Minibinder variants against Shigella boydii protein Ves

The target is protein Ves from Shigella boydii serotype 18.

Target sequence: MEYFDMRKMSVNLWRNAAGETREICTFPPAKRDFYWRASIASIAANGEFSLFPGMERIVTLLEGGEMLLESADRFNHTLKPLQPFAFAADQVVKAKLTEGQMSMDFNIMTRLDVCKAKVRIAERTFTTFGSRGGVVFVINGAWQLGDKLLTTDQGACWFDGRHTLRLLQPQGKLLFSEINWLAGHSPDQVQ

Starting binder sequence: MQTEEELLKEIERRRKKLKNSTGALRSRPSWYLKEVKELQARQKEFIERFPDSPDAEEFKSNDI

This is the structural model for those sequences.
Amino acid sequence: MEYFDMRKMSVNLWRNAAGETREICTFPPAKRDFYWRASIASIAANGEFSLFPGMERIVTLLEGGEMLLESADRFNHTLKPLQPFAFAADQVVKAKLTEGQMSMDFNIMTRLDVCKAKVRIAERTFTTFGSRGGVVFVINGAWQLGDKLLTTDQGACWFDGRHTLRLLQPQGKLLFSEINWLAGHSPDQVQ
Amino acid sequence: MQTEEELLKEIERRRKKLKNSTGALRSRPSWYLKEVKELQARQKEFIERFPDSPDAEEFKSNDI
Repeated sequence: MEYFDMRKMSVNLWRNAAGETREICTFPPAKRDFYWRASIASIAANGEFSLFPGMERIVTLLEGGEMLLESADRFNHTLKPLQPFAFAADQVVKAKLTEGQMSMDFNIMTRLDVCKAKVRIAERTFTTFGSRGGVVFVINGAWQLGDKLLTTDQGACWFDGRHTLRLLQPQGKLLFSEINWLAGHSPDQVQ
Repeated sequence: MQTEEELLKEIERRRKKLKNSTGALRSRPSWYLKEVKELQARQKEFIERFPDSPDAEEFKSNDI
């Protein structure tokens, strides 16, 4: 179980300075050749997503201006707040910001044929399934995870185990990314 | 006009200025956003003039 707080995380400014990335976690941990990766990007100018052959990306706008995502003849999609969008990461995808606005996005990448992510916004207490990876990011409200209280801009990631996210107030929103291993794969085989 | 090395040094200087001012979670002051646009203009010039440089490829994409 790894807890994080966006306000305390290291920031990686992109080479083109169009934005910055805060890496939440990878599986395997701290490996460039990962099976899945979670990150949050703060985007300040138009640009293109980096290519990751053999991977799927799910992007979710957390806050800020809507983004137009364009991939030549494949899709033209407006990314709206808290509505996840999936695409193959071997595509050239251009991101166009709403003029004069920044966007903050949650990103989850998974290796095709090995694992698959689902992203949803939770508004109530829930318990996860064992033998699945997970990432949670608190949008608002107070959420209890084990002995840890999580609030806005805080979260956690894990690689297995059964976890309960308890909403302690009448209202709250939490992004939950669940990672399932596909047939013939497991976290023990990656080690 | 600037040489490849001179333009690359200007790009790195401008990027370092932006790097020293990162860390704000949700907002950037108008001078920062203006500087991002200027940096991107210099990077676009670099890509156009030196398309075979490895640095030209690095300037084209986001690191999401």

All structures here are computed, so every effect on binding is a prediction and not a measurement.

Step 1 makes the mutation L25Q in the starting binder, which serves as the first reference. Leu25 sits in a binder loop and rests against target Met6 and Asp153. Affinity is expected to stay about the same, and the mutation is not kept. Gln25 hydrogen-bonds to target Glu20 and lies against Arg22, so new polar contacts may make up for the lost packing.

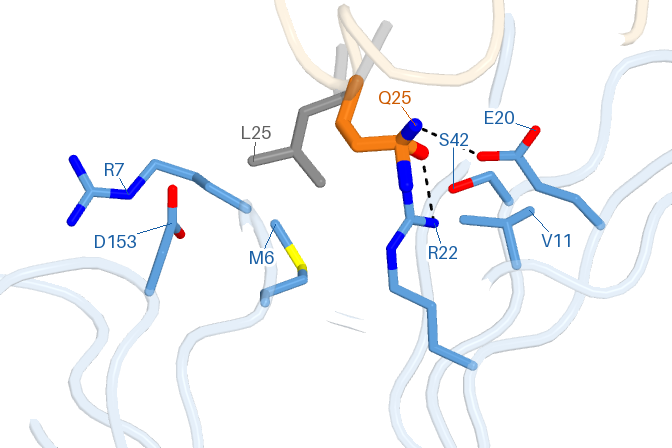
L25Q, with the old side chain in gray, the new one in orange, and target residues including Met6, Glu20, Arg22 and Asp153 in blue. These views use one predicted model apiece and draw its polar contacts as dashes; the description keeps to bonds found in a majority of the models.

Step 2 is E58W, in the binder's third helix, where Glu58 only grazes target Arg15. The mutation is expected to enhance affinity, and this variant becomes the reference. Trp58 packs against that arginine, probably because a broad indole ring offers a good surface for its long side chain and flat guanidinium group. Elsewhere, binder Gln40 gains a hydrogen bond to the backbone of target Asn16.

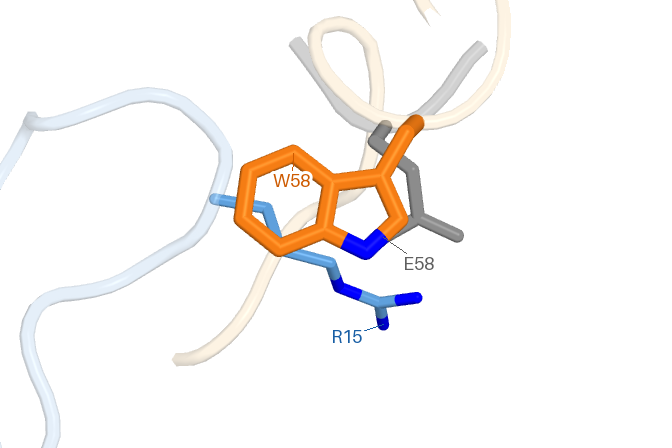
E58W beside target Arg15, with the old binder laid onto the new pose.

Step 3 tests T22E on a loop threonine that touches target Val11 in the reference. No real change in affinity is expected, so Thr22 stays. Glu22 finds no lasting partner, and binder Arg28 loses its salt bridge to target Glu20. New packing of binder Leu25 and Tyr32 against target Ala44 may offset these losses.

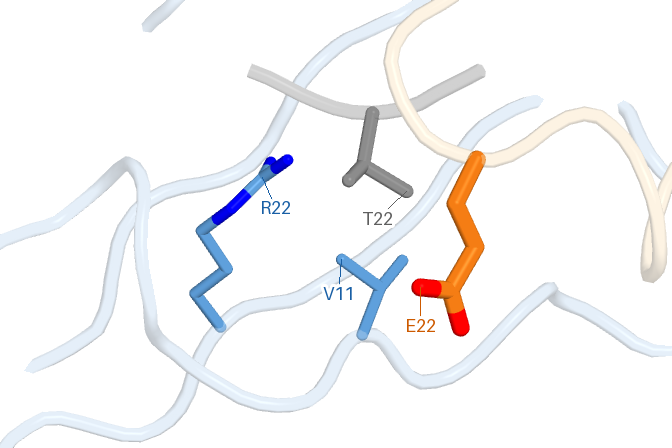
T22E with target Val11 and Arg22.

Step 4 combines R15K+R26P. Binder Arg15, in the first helix, hydrogen-bonds to the backbone of target Leu13, Trp14 and Arg15. Binder Arg26, in a loop, forms salt bridges with target Glu63 and Asp153, despite lying near the like charge of target Arg7. The pair is expected to reduce affinity sharply and is dropped. The variant cannot be placed reliably on the target, so its contacts are unknown. Proline removes a charge and constrains the loop, while lysine offers fewer hydrogen bonds than arginine, and either could contribute.

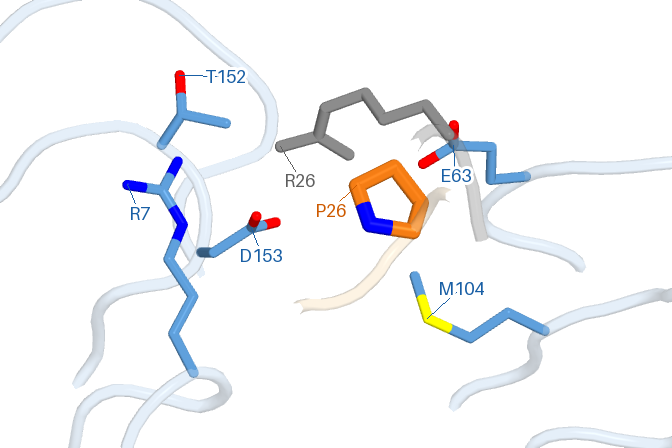
R26P with target residues including Arg7, Glu63 and Asp153.

Step 5 is R15E+L25A. In the reference, binder Arg15 holds the target backbone, while Leu25 lies against target Glu63 and the strand from Met102 to Met104. These mutations are expected to reduce affinity, and the reference stands. Glu15 still touches target Leu13 but loses the backbone hydrogen bonds, which a carboxylate cannot donate. Ala25 touches target Met6 instead of the strand. Both losses are plausible causes, and this step does not separate them.

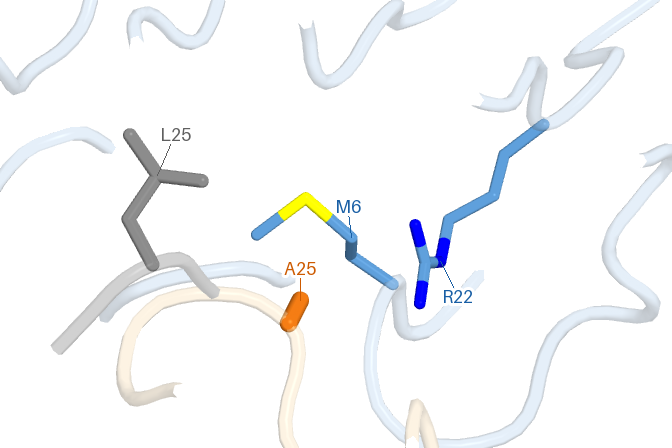
L25A with target Met6 and Arg22, the old binder superimposed on the new pose.

Step 6, K19G, removes a first-helix side chain that leans on target Leu13. Predicted affinity is essentially unchanged, and Lys19 is retained. Gly19 hardly reaches that leucine, which suggests that the lysine's packing matters little or is balanced by new binder contacts around target Ser42 and Ala44.

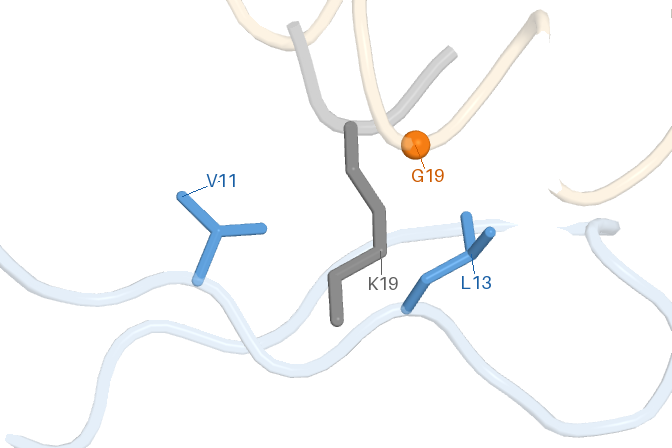
K19G with target Val11 and Leu13.

Step 7 places Q40W in the second helix, where Gln40 hydrogen-bonds to the backbone of target Asn16. Tryptophan is expected to reduce affinity and is not carried forward. It gives up the hydrogen bond and covers target Ala17, Ala18 and Ala45. Packing such a bulky ring on these small residues apparently does not repay what is lost, which includes the contact of binder Arg28 with target Met102.

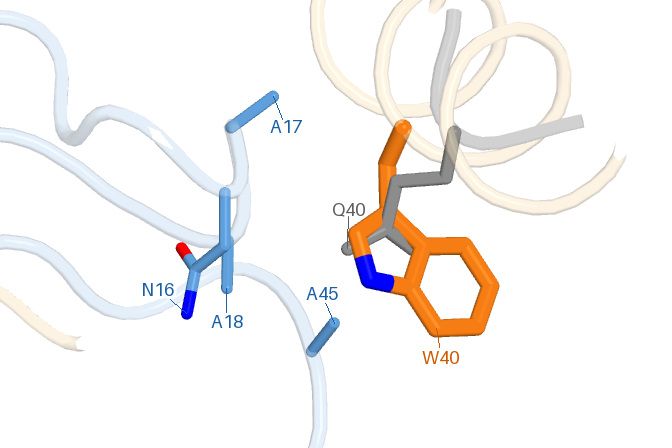
Q40W with target Asn16, Ala17, Ala18 and Ala45.

Step 8 changes neighboring loop residues with L25K+R26T. Leu25 covers the target strand around Met102, and Arg26 pairs with target Glu63 and Asp153. The change is expected to reduce affinity greatly, so both original residues stay. No trustworthy bound arrangement emerges. A likely reading is that the loop cannot afford to lose its hydrophobic packing and its arginine together, even with a positive charge supplied next door.

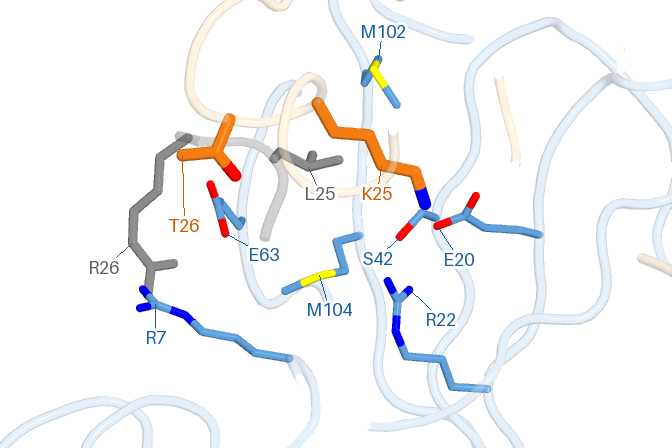
L25K+R26T laid onto the earlier design's pose, with target residues including Glu63, Met102 and Met104.

Step 9 tries Q40Y, again replacing the glutamine that bonds to the backbone of target Asn16. Affinity is expected to hold roughly level, and the reference is unchanged. Tyr40 covers the same target alanines as tryptophan did, and binder Ile64 gains contact with target Ile43. The hydrogen bond therefore seems replaceable by packing. The smaller ring may fit more easily, though the contacts do not clearly explain the difference.

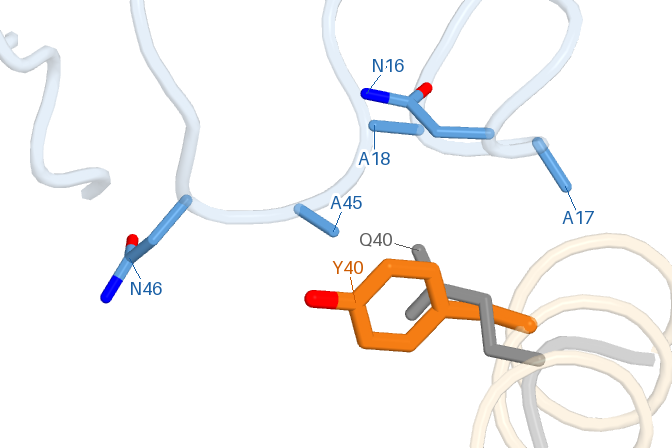
Q40Y with target Asn16, Ala17, Ala18, Ala45 and Asn46.

Step 10 makes S61Y in the binder's C-terminal tail. Ser61 touches and hydrogen-bonds to target Arg15, and its backbone bonds to target Asn16. The mutation is expected to reduce affinity and is set aside. Tyr61 keeps the backbone bond but leaves the arginine for target Ser50, while binder Ile64 loses contact with target Gly47 and Glu48. The large ring may be displacing the tail.

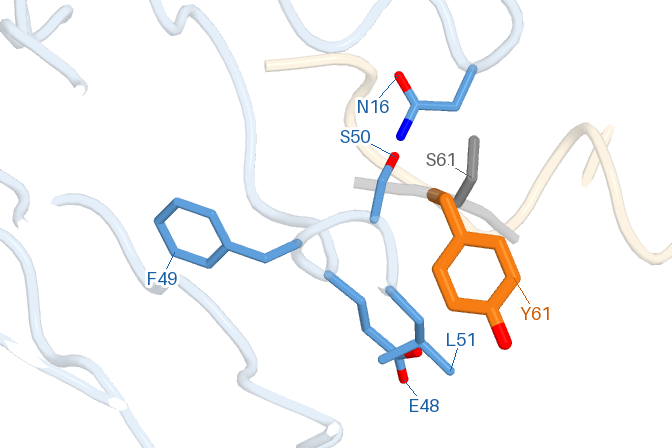
S61Y with target Asn16 and Glu48 through Leu51, the old binder overlaid on the new pose.

Step 11 is I64H, at the binder's C-terminus. Ile64 sits against target Trp14, Gly47, Glu48 and Phe49, with its backbone bonded to target Ser50 and Arg57. Histidine is expected to enhance affinity by a large margin, and it joins Trp58 in the reference. His64 packs among target Trp14, Ile43 and Phe49 and still bonds through its backbone to Ser50 and Arg57. A flat, polar ring probably suits this aromatic site, which also has target Asp105 nearby.

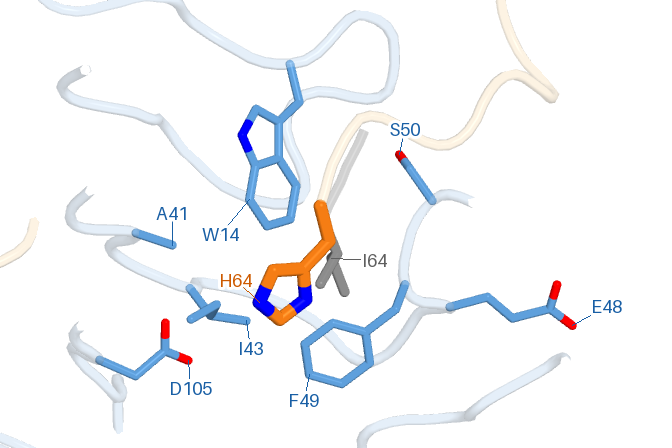
I64H with target residues including Trp14, Ile43, Phe49 and Asp105.

Step 12, H64L, replaces the ring that lies among target Trp14, Ile43 and Phe49. This is expected to reduce affinity, so His64 remains. Leu64 keeps the aromatic neighbors and the bonds to target Ser50 and Arg57, but misses Ile43. With both leucine and isoleucine ranking below histidine, the site appears to ask for more than hydrophobic bulk.

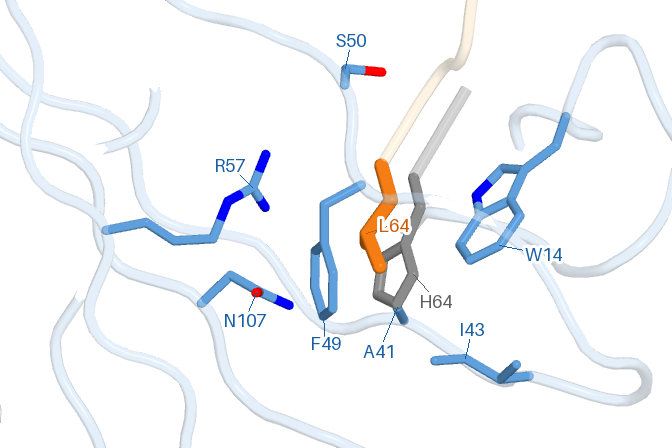
H64L with target residues including Trp14, Ile43, Phe49, Ser50 and Arg57.

Step 13 introduces Q43W in the second helix. Gln43 hydrogen-bonds to the backbone of target Arg15 and touches Asn16. The expected affinity is much the same, and the mutation is not adopted. Trp43 makes no persistent contact with the target, while binder Asn62 rearranges its bonds around target Glu48 and Ser50. The glutamine's contacts seem dispensable in this setting.

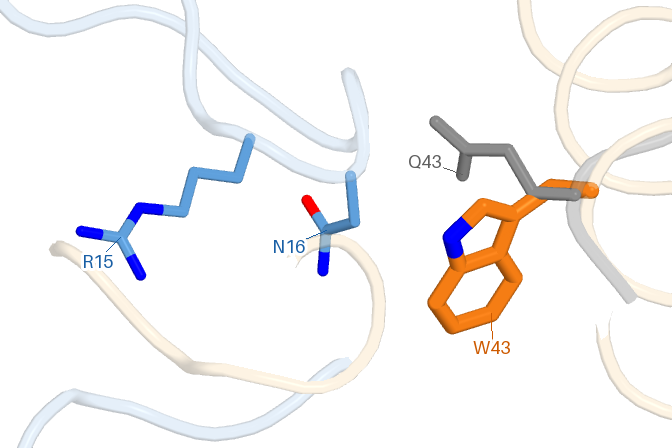
Q43W with target Arg15 and Asn16.

Step 14 pairs R15K+Q40M, changing binder residues that both hydrogen-bond to the target backbone between Leu13 and Asn16. Together they are expected to leave affinity about where it was, and neither is kept. Lys15 only packs against target Leu13, and Met40 lies over target Ala17, Ala18 and Ala45. Tolerance of lysine here points toward R26P as the main problem in step 4, although the reference differs and Met40 could be compensating.

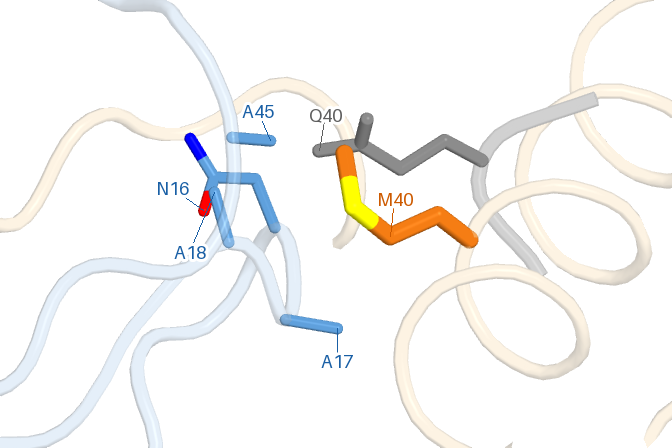
Q40M with target Asn16, Ala17, Ala18 and Ala45.

Step 15 tests L33I, at a second-helix leucine that meets target Ala44, Gly100 and Gln101. The swap is expected to reduce affinity, and Leu33 stays. Ile33 just brushes Ala44, and binder Leu25 loses its contacts with target Ser42, Ala44 and Met102. Branching closer to the backbone probably gives the side chain a poorer reach and unsettles the neighboring packing.

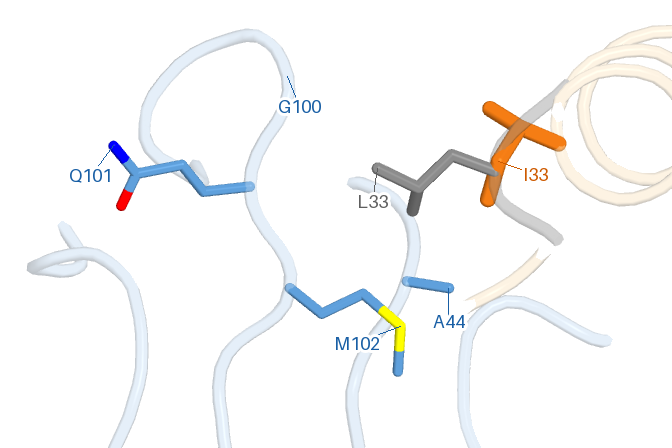
L33I with target Ala44, Gly100, Gln101 and Met102.

Step 16 is T22V+S61Q. Binder Thr22 now makes only marginal contact with target Val11, while Ser61 touches and hydrogen-bonds to target Arg15. The combination is expected to enhance affinity, and both mutations enter the reference. Val22 packs against target Val11, Gln61 stays on the arginine without the hydrogen bond, and binder Asn62 gains a bond to target Asn16. Better nonpolar contact or a better seated tail could be responsible, but neither mutation is tested alone.

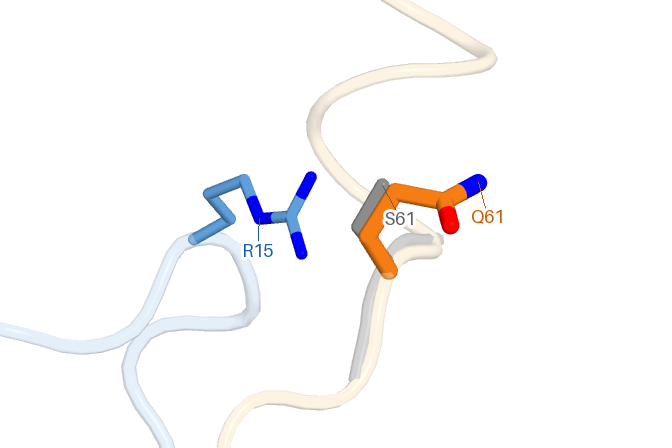
S61Q beside target Arg15.

Step 17 makes L25F, at the loop leucine that now rests on target Ser42, Ala44 and Met102. Phenylalanine is expected to enhance affinity, and the variant becomes the reference. Phe25 keeps target Ser42 and Met102, leaves Ala44, and extends over Ser103 and Met104. Aromatic rings pack well against methionine, which may explain the gain. Binder Lys19 also picks up a hydrogen bond to the backbone of target Val11, as Val22 loses touch with that residue.

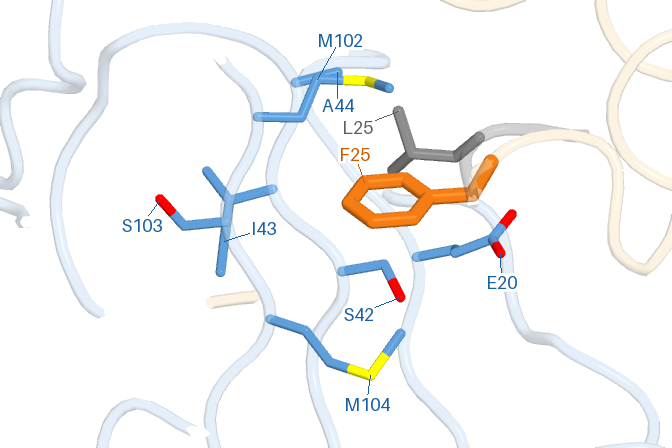
L25F with target residues including Ser42, Met102, Ser103 and Met104.

The best design overall carries T22V+L25F+E58W+S61Q+I64H. Its interface is modeled with confidence, and its predicted affinity is far above that of the start.

Final binder sequence: MQTEEELLKEIERRRKKLKNSVGAFRSRPSWYLKEVKELQARQKEFIERFPDSPDAEWFKQNDH

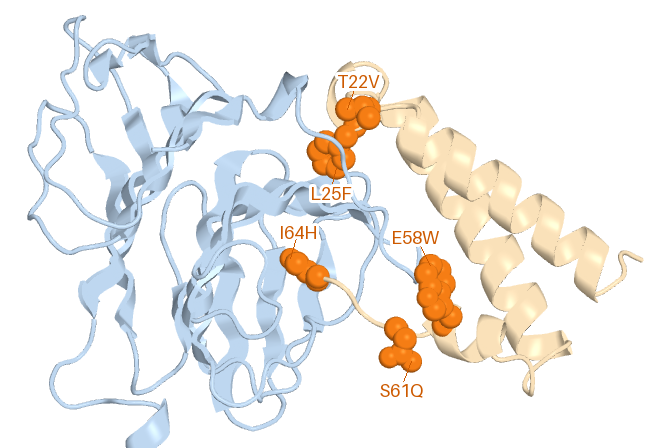
The final complex, with the target in pale blue, the binder in pale orange, and side chains that differ from the start as orange spheres.

The predictions favor a binder that puts rings at specific sites. Histidine at position 64, which gives the largest gain, sits among target Trp14, Ile43 and Phe49, and in the final model it also hydrogen-bonds to target Asp105. Tryptophan at 58 covers target Arg15, and phenylalanine at 25 lies across target Met102 and Met104. Leucine is preferred to isoleucine at 33, facing target Ala44. The predictions also favor keeping arginine at 26 for target Glu63 and Asp153, and a positively charged residue at 15 near target Leu13, though both inferences rest on paired mutations. Valine at 22 and glutamine at 61 are likewise supported only together.

Binder positions 19 and 43 appear more tolerant, and position 40 accepts glutamine or tyrosine. The models argue against tryptophan at 40, tyrosine at 61 and aliphatic side chains at 64. They also disfavor an acid at 15 combined with alanine at 25 and, most strongly, the combinations that remove binder Arg26.